An aspartate on a helix of the target, a eukaryotic thioredoxin-like protein, stands out at the binding site, placing a negative charge right beside a patch of aliphatic and aromatic side chains. The starting design, a 90-residue helical minibinder, covers this patch with helix 4 and reaches the neighbouring charged loops with helix 1. All structures and binding outcomes here are computed predictions, not experimental measurements.

Target sequence: MSYMLSHLENGYQVDQAILSEEDRVVVIRFGHDWDPMCMKMDEVLYNIAEKVKNFAVIYLVDITKVPDFNKMYELYDPCTVMFFFRNKHIMIDLGTGNNNKINWTLEDKQEMIDIIETVYRGARKGREVFSYTGSTGGGLSTRMQDNEFWKSIH

Starting binder sequence: FTQADEDKLERMKDEMRDDLVSFLEENPDYEGAVDPDDIVSQLDTEEGQNSFSSLLDRLEADPSIAEKSRQQLPSLKIHLRLFKRLAAQR

Structure prediction before any mutation:
């Protein structure tokens, strides 16, 4: 549903979108609307947008039209999602080894909501965000935490 | 351009200073070559901004940087980019 989500058309617009939000997470999908992996991600993002609107805003960016971040973050994957809060890029440990981005298609709507919520709560405290994916009803980490170790003992 | 924007610039400086302090904790051999207070004090000028950008490029190219710092440096570069964007609106 890429056509139903807001697009940023140049680096200035991307910078302004990030700079303009004081109390919400800025979620940016980098890629192309025509790419099948982006289409799957955009369907998830579209379906959750209303549910997260109080603490997140979602934008789509075409990486050919807006190349400003491509080299810096190696945006060579078909679909990349990044998070920003109060003018700062937010790193998230999802156990992939790359904490700067989500570069796969996440198809679970509730997991995407949980990730965005984790970013929101951690970033408001001014700390690194540490996510988990377990089913234990666990808490949010505001500093580096070994979630793999936690999972191994629970 | 408002007082709220000035407050943002100061917060961004404080955040970049804190990130540079964390960098030094992970890379103590750079103490003296990376001075967070000095770097941040110069960010109000384009010359200081460009100097910091060049430093970040050099740090990214250094193979001896701790792995945690290696992922953190691109985030600092974006933060500096956003700082420059906002500062240019004065």

Each mutant is built from and compared with the baseline, the best design up to that point. Substitutions are always in the binder.

## Mutant 1

E15L+Q71S+L82D alters E15, which grazes target R86 and K88; Q71, which hydrogen-bonds to target G97, N99 and N100; and L82, which rests against target D15, I18, L19 and N87. According to the structural model, the combination greatly decreases binding. No reliable complex emerges, plausibly because D82 brings a negative charge against hydrophobic side chains and target D15.

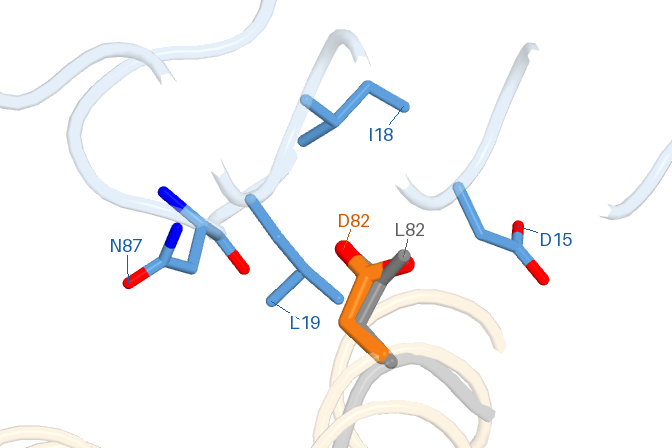
L82D overlaid on the baseline pose, with the old side chain gray, the new one orange and target D15, I18, L19 and N87 blue. Dashes in these pictures mark polar contacts in a single prediction; some don't hold up in repeat predictions, and the text doesn't count them.

## Mutant 2

In D19R+R85Q+L86I, the original D19 pairs with target K88, R85 pairs with target D15 while lying along Y12 and L19, and L86 touches target L19. With these substitutions, the complex is predicted to form far less readily. The binder has no dependable placement, and charge reversal near target K88 and loss of the R85 salt bridge are both likely contributors.

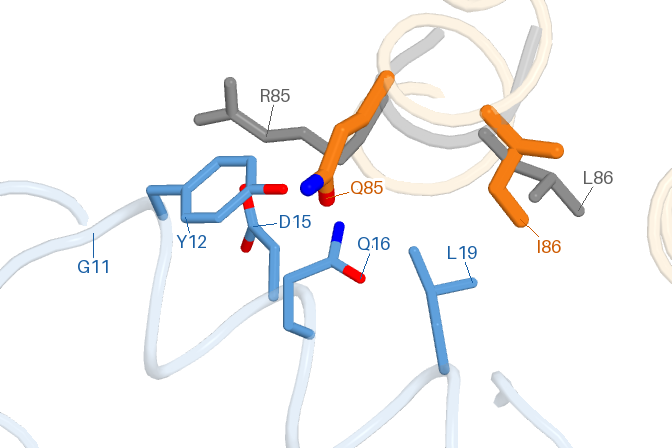
R85Q+L86I overlaid on the baseline pose near target Y12, D15 and L19.

## Mutant 3

K8R+Q72V+K77R replaces K8, which engages target E22 and the L19 backbone, Q72, which brushes target M91, and K77, which leans on target M72. For this binder, the set is expected to hinder binding severely. The docking becomes uncertain although every charge is preserved, and the contacts do not explain why.

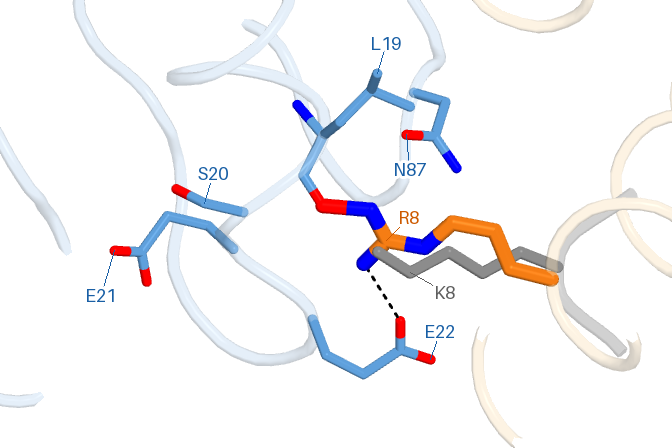
K8R beside target L19, E22 and N87.

## Mutant 4

Before R11Y+P74T+L86I, R11 forms a salt bridge with target E22 and a hydrogen bond with N87, while P74 meets target Y73 and L86 meets target L19. Against the target, the substitutions make for a much worse predicted binder. The model settles on no clear arrangement. Tyrosine cannot replace the salt bridge, which may be part of the cause.

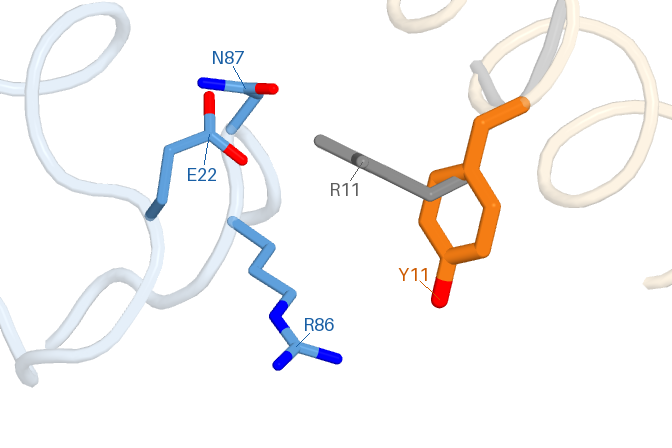
R11Y overlaid on the baseline pose near target E22, R86 and N87.

## Mutant 5

R11K+K77R+L86W changes the partners of target E22 and N87 (R11), M72 (K77) and L19 (L86). In the model, it sharply decreases binding, leaving no trustworthy interface. Lysine may lack the reach and hydrogen-bonding range of arginine, or tryptophan may crowd target L19.

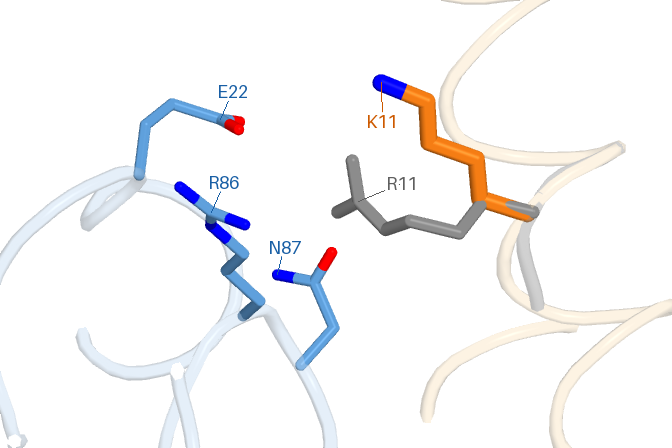
R11K overlaid on the baseline pose near target E22, R86 and N87.

## Mutant 6

Q71T+S75F+R81Y lies along helix 4, where Q71 holds the target loop around N99, S75 hydrogen-bonds to target Y73 and H89, and R81 pairs with target D15 and D68. The resulting complex is expected to form far less readily. Its geometry is unresolved, but phenylalanine probably fits poorly in the space of a serine, and threonine may fall short of the loop.

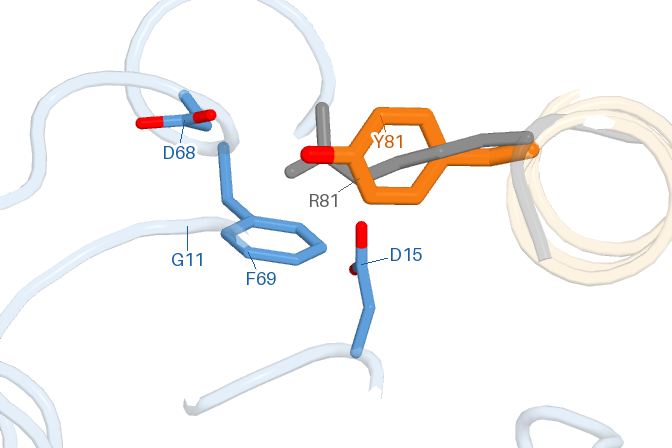
R81Y overlaid on the baseline pose near target D15, D68 and F69.

## Mutant 7

E15P+I78F+L86A affects E15, at the fringe of target R86 and K88; I78, nestled among target F69, M72, Y73 and F84; and L86, on target L19. Together these strongly hinder predicted binding.

The binder shifts. P15 touches target K88, F78 adds target I18 to its neighbours and A86 still reaches target L19, but R11 loses its hydrogen bond to target N87. Proline may distort helix 1, or the larger ring may displace helix 4, so added contacts need not mean a better fit.

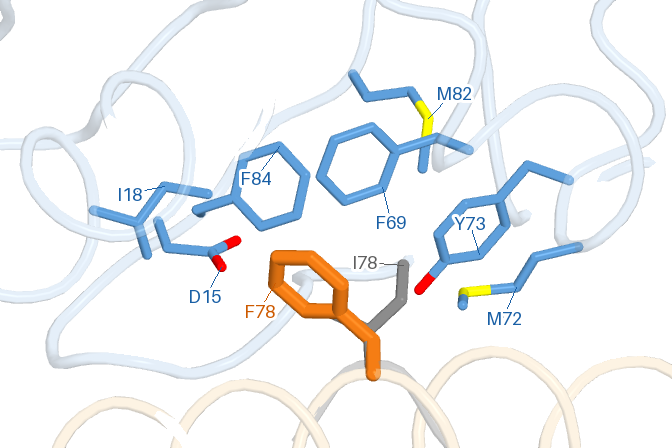
I78F among target I18, F69, M72, Y73 and F84.

## Mutant 8

K68H+L82M replaces K68, which has no persistent target contact, and L82, which sits against target D15, I18, L19 and N87. The pair makes for a far worse binder in the model, with no credible docking. As L82D also appears in a poor mutant, this spot may prefer the branched shape of leucine, though neither substitution is tested alone.

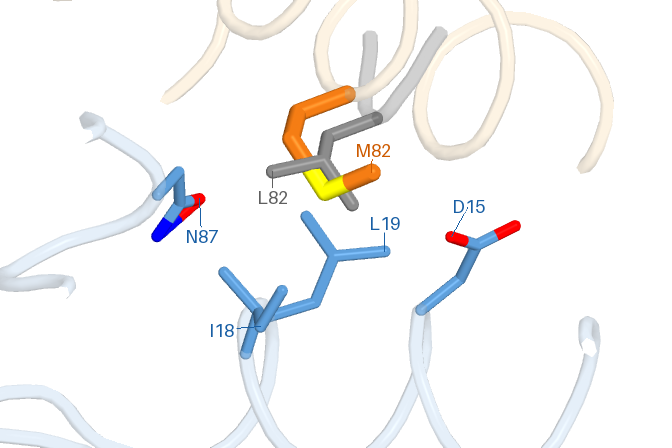
L82M beside target D15, I18, L19 and N87.

## Mutant 9

S75I+I78V+H79R alters the middle of helix 4, where S75 bonds to target Y73 and H89, I78 occupies the aromatic patch and H79 lies against target K88. According to the model, it greatly decreases binding, and no definite complex results. Possible causes include lost serine hydrogen bonds, thinner packing by valine and repulsion between R79 and target K88.

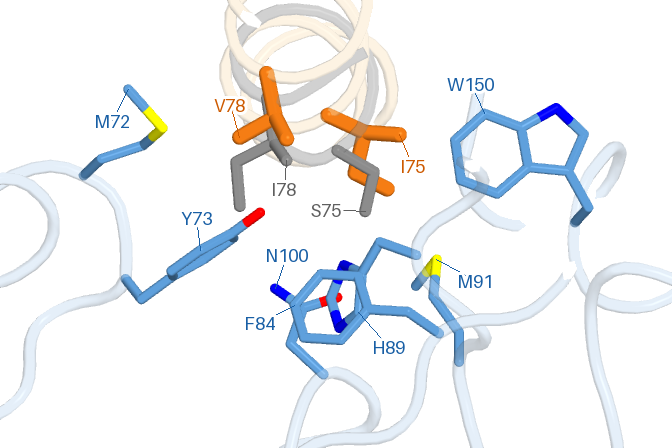
S75I+I78V near target M72, Y73, F84 and H89.

## Mutant 10

E15P+H79Y changes neighbours of target K88, which E15 skims and H79 contacts directly. If the binder takes both substitutions, its complex is predicted to form much less readily. Its position is left uncertain. Proline may disturb helix 1, and tyrosine adds bulk without a charge to complement the lysine.

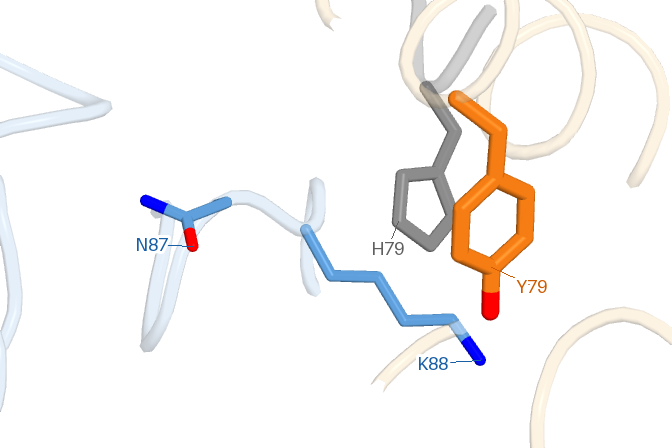
H79Y overlaid on the baseline pose near target N87 and K88.

## Mutant 11

R11Y+E15D+S75M involves R11, bonded to target E22 and N87, the peripheral E15, near target K88, and S75, bonded to target Y73 and H89. The combination badly hinders modelled binding and yields no reliable structure. Loss of the polar side-chain interactions at binder positions 11 and 75 is a reasonable explanation, consistent with the earlier mutants there.

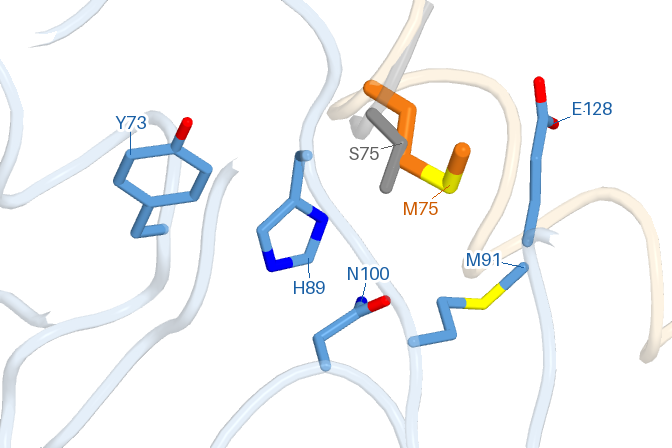
S75M near target Y73, H89 and M91.

## Mutant 12

D38E+H79D changes D38 on helix 2, which has no lasting target contact, and H79, which rests on target K88. Against the target, this makes for a better predicted binder, and it becomes the baseline.

D79 forms a salt bridge with target K88 and a hydrogen bond to the H89 backbone. The binder repositions, taking K77 and I78 off target M72. Charge complementarity at position 79 is the likely benefit, although a contribution from D38E cannot be excluded.

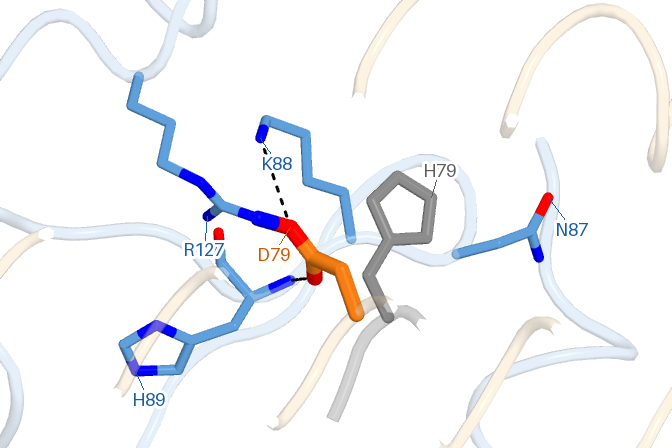
H79D beside target N87, K88, H89 and R127.

## Mutant 13

R81Q+L86I replaces R81, now paired with target D15 and touching F69 and M72, and L86, on target L19. According to the model, it leaves binding about the same, and the baseline stands.

In a shifted pose, Q81 retains only target M72, I86 still meets target L19, and K77 regains target M72. The R81 salt bridge therefore seems dispensable here, perhaps because R85 also pairs with target D15.

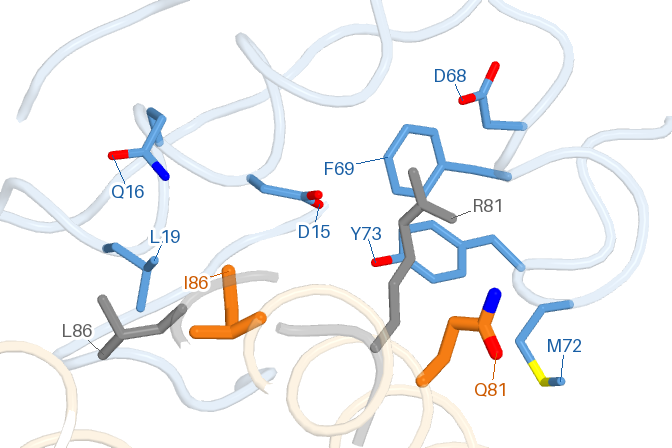
R81Q+L86I near target D15, L19, F69 and M72.

## Mutant 14

In D18N+D79E+R85S, the original D18 has no stable partner, D79 engages target K88 and H89, and R85 spans target Y12, D15 and L19. With these changes the complex is expected to form less readily, so none is kept.

The binder moves, E79 only grazes target N87 and K88, and S85 contacts only target D15, with a hydrogen bond replacing the salt bridge. Glutamate may be too long for its site despite its charge, and serine too short to cover the target helix.

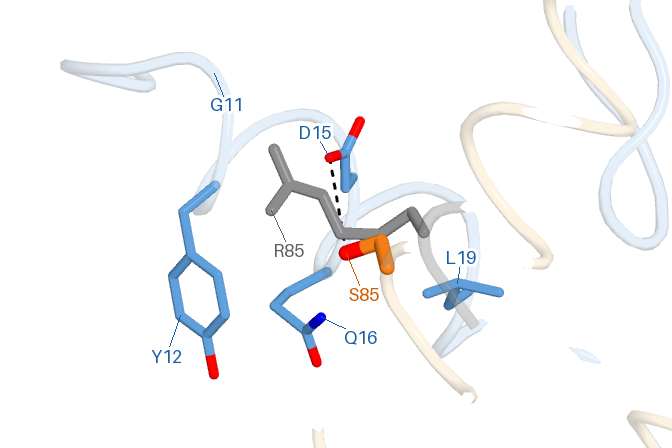
R85S near target Y12, D15 and L19.

## Mutant 15

F1M+E15D+A88G alters F1 and A88, neither in regular contact with the target, and E15, which just reaches target K88. For this binder, the set is predicted to help binding, and it joins the baseline.

Binder D15 now lies against target K88, and Q72 settles on target M91. The shorter acid may suit the lysine better, though its effect is not isolated. In mutant 11, the accompanying substitutions or the earlier baseline may have masked any benefit of E15D.

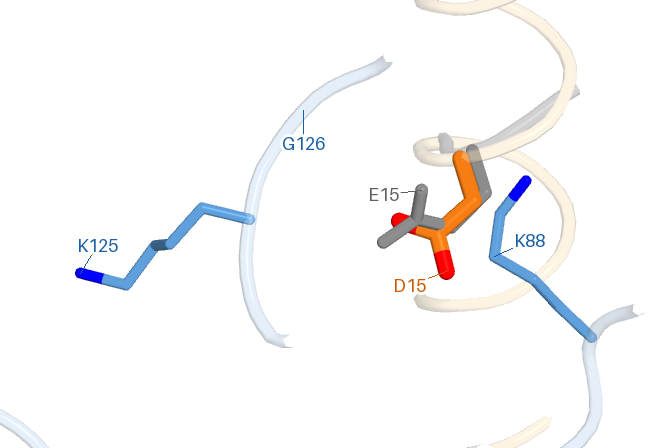
E15D near target K88, K125 and G126.

## Mutant 16

I78E+R81H replaces I78, now against target Y73 and H89, and R81, which contacts target D15, F69 and M72. It makes for a much worse computed binder, without a convincing bound position. Since glutamine is tolerated at position 81 in mutant 13, burying a carboxylate at position 78 is the likelier cause.

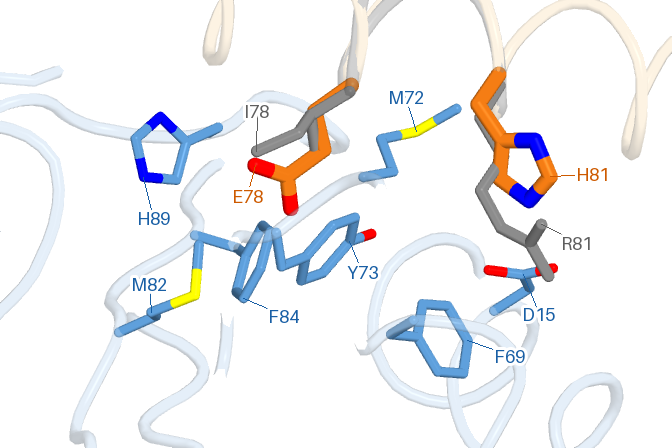
I78E+R81H overlaid on the baseline pose near target D15, F69, Y73 and H89.

## Mutant 17

A66P+I78L+D79M changes A66, a loop residue without sustained target contact, I78, on target Y73 and H89, and D79, bonded to target K88 and H89. According to the model, it decreases binding, and the baseline is retained.

The pose changes, with L78 against target F84 and H89. M79 still touches target K88 but makes neither the salt bridge nor the backbone hydrogen bond, and R11 loses its bonds to target R86 and N87. Weaker anchoring to this target loop probably contributes.

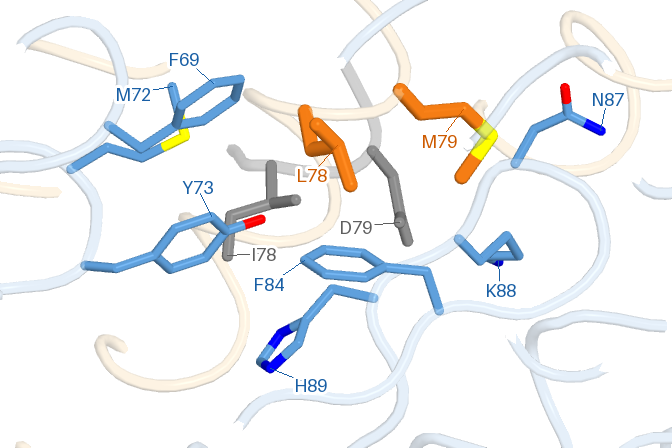
I78L+D79M near target Y73, F84, K88 and H89.

## Mutant 18

T2S+G32A+P74N alters loop residues T2 and G32, which lack consistent target contacts, and P74, which skirts target E74 and N100. With these substitutions the complex is predicted to form more readily, and all are kept.

N74 hydrogen-bonds to the backbone of target M72, R70 gains a salt bridge with target E74, and Q71 nestles against target N100. Exchanging proline for a hydrogen-bond donor may both relax helix 4 and anchor it, though the loop substitutions could also contribute.

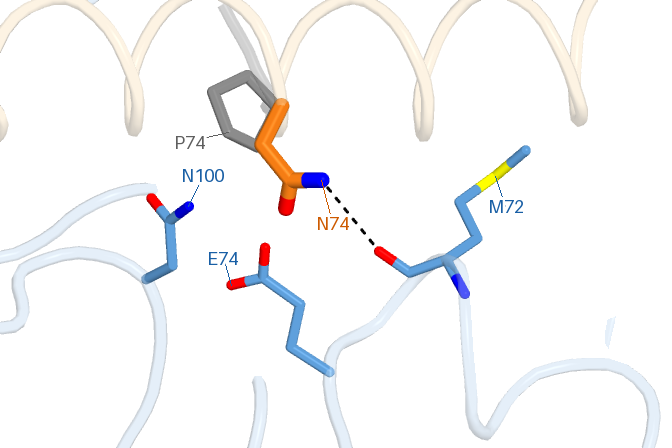
P74N near target M72, E74 and N100.

## The final design and what the predictions favor

The best design is mutant 18, which carries F1M+T2S+E15D+G32A+D38E+P74N+H79D+A88G and is predicted to bind far better than the start, with a confidently modelled interface.

Final binder sequence: MSQADEDKLERMKDDMRDDLVSFLEENPDYEAAVDPDEIVSQLDTEEGQNSFSSLLDRLEADPSIAEKSRQQLNSLKIDLRLFKRLAGQR

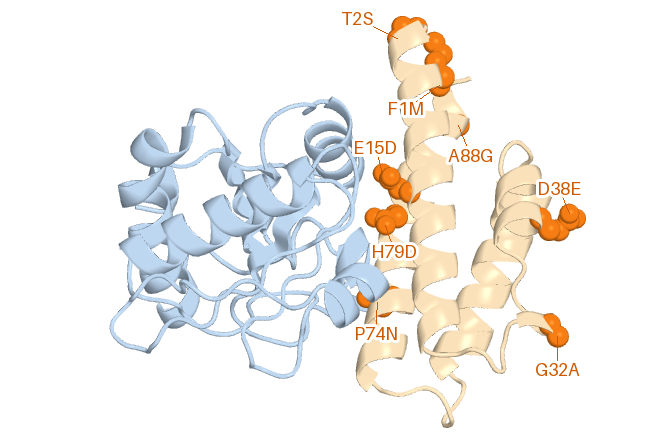
The final complex, with the target pale blue, the binder pale orange and side chains that differ from the start as orange spheres.

The predictions favor a helix that presents medium-sized aliphatic side chains to the hydrophobic patch: I78 against target Y73 and H89, L82 against target I18 and L19, and leucine or isoleucine at position 86 against target L19. Along the same helix, they favor the small polar S75 for target H89, N74 for the target M72 backbone and Q71 for the target loop from G97 to N100.

Around this core, complementary charges are preferred. Target K88 is met by aspartates at binder positions 15, 19 and 79, target E22 by K8 and R11, and target D15 by R85 and the more replaceable R81. At the edges, binder D18 pairs with target R127 and binder R70 with target E74.

Because every mutant combines substitutions, preferences at single positions remain inferences. On that basis, the predictions argue against acids at binder positions 78 and 82, bulky residues at 75, longer or positive side chains at 79, proline at 15, and replacing the arginines at 11 and 85.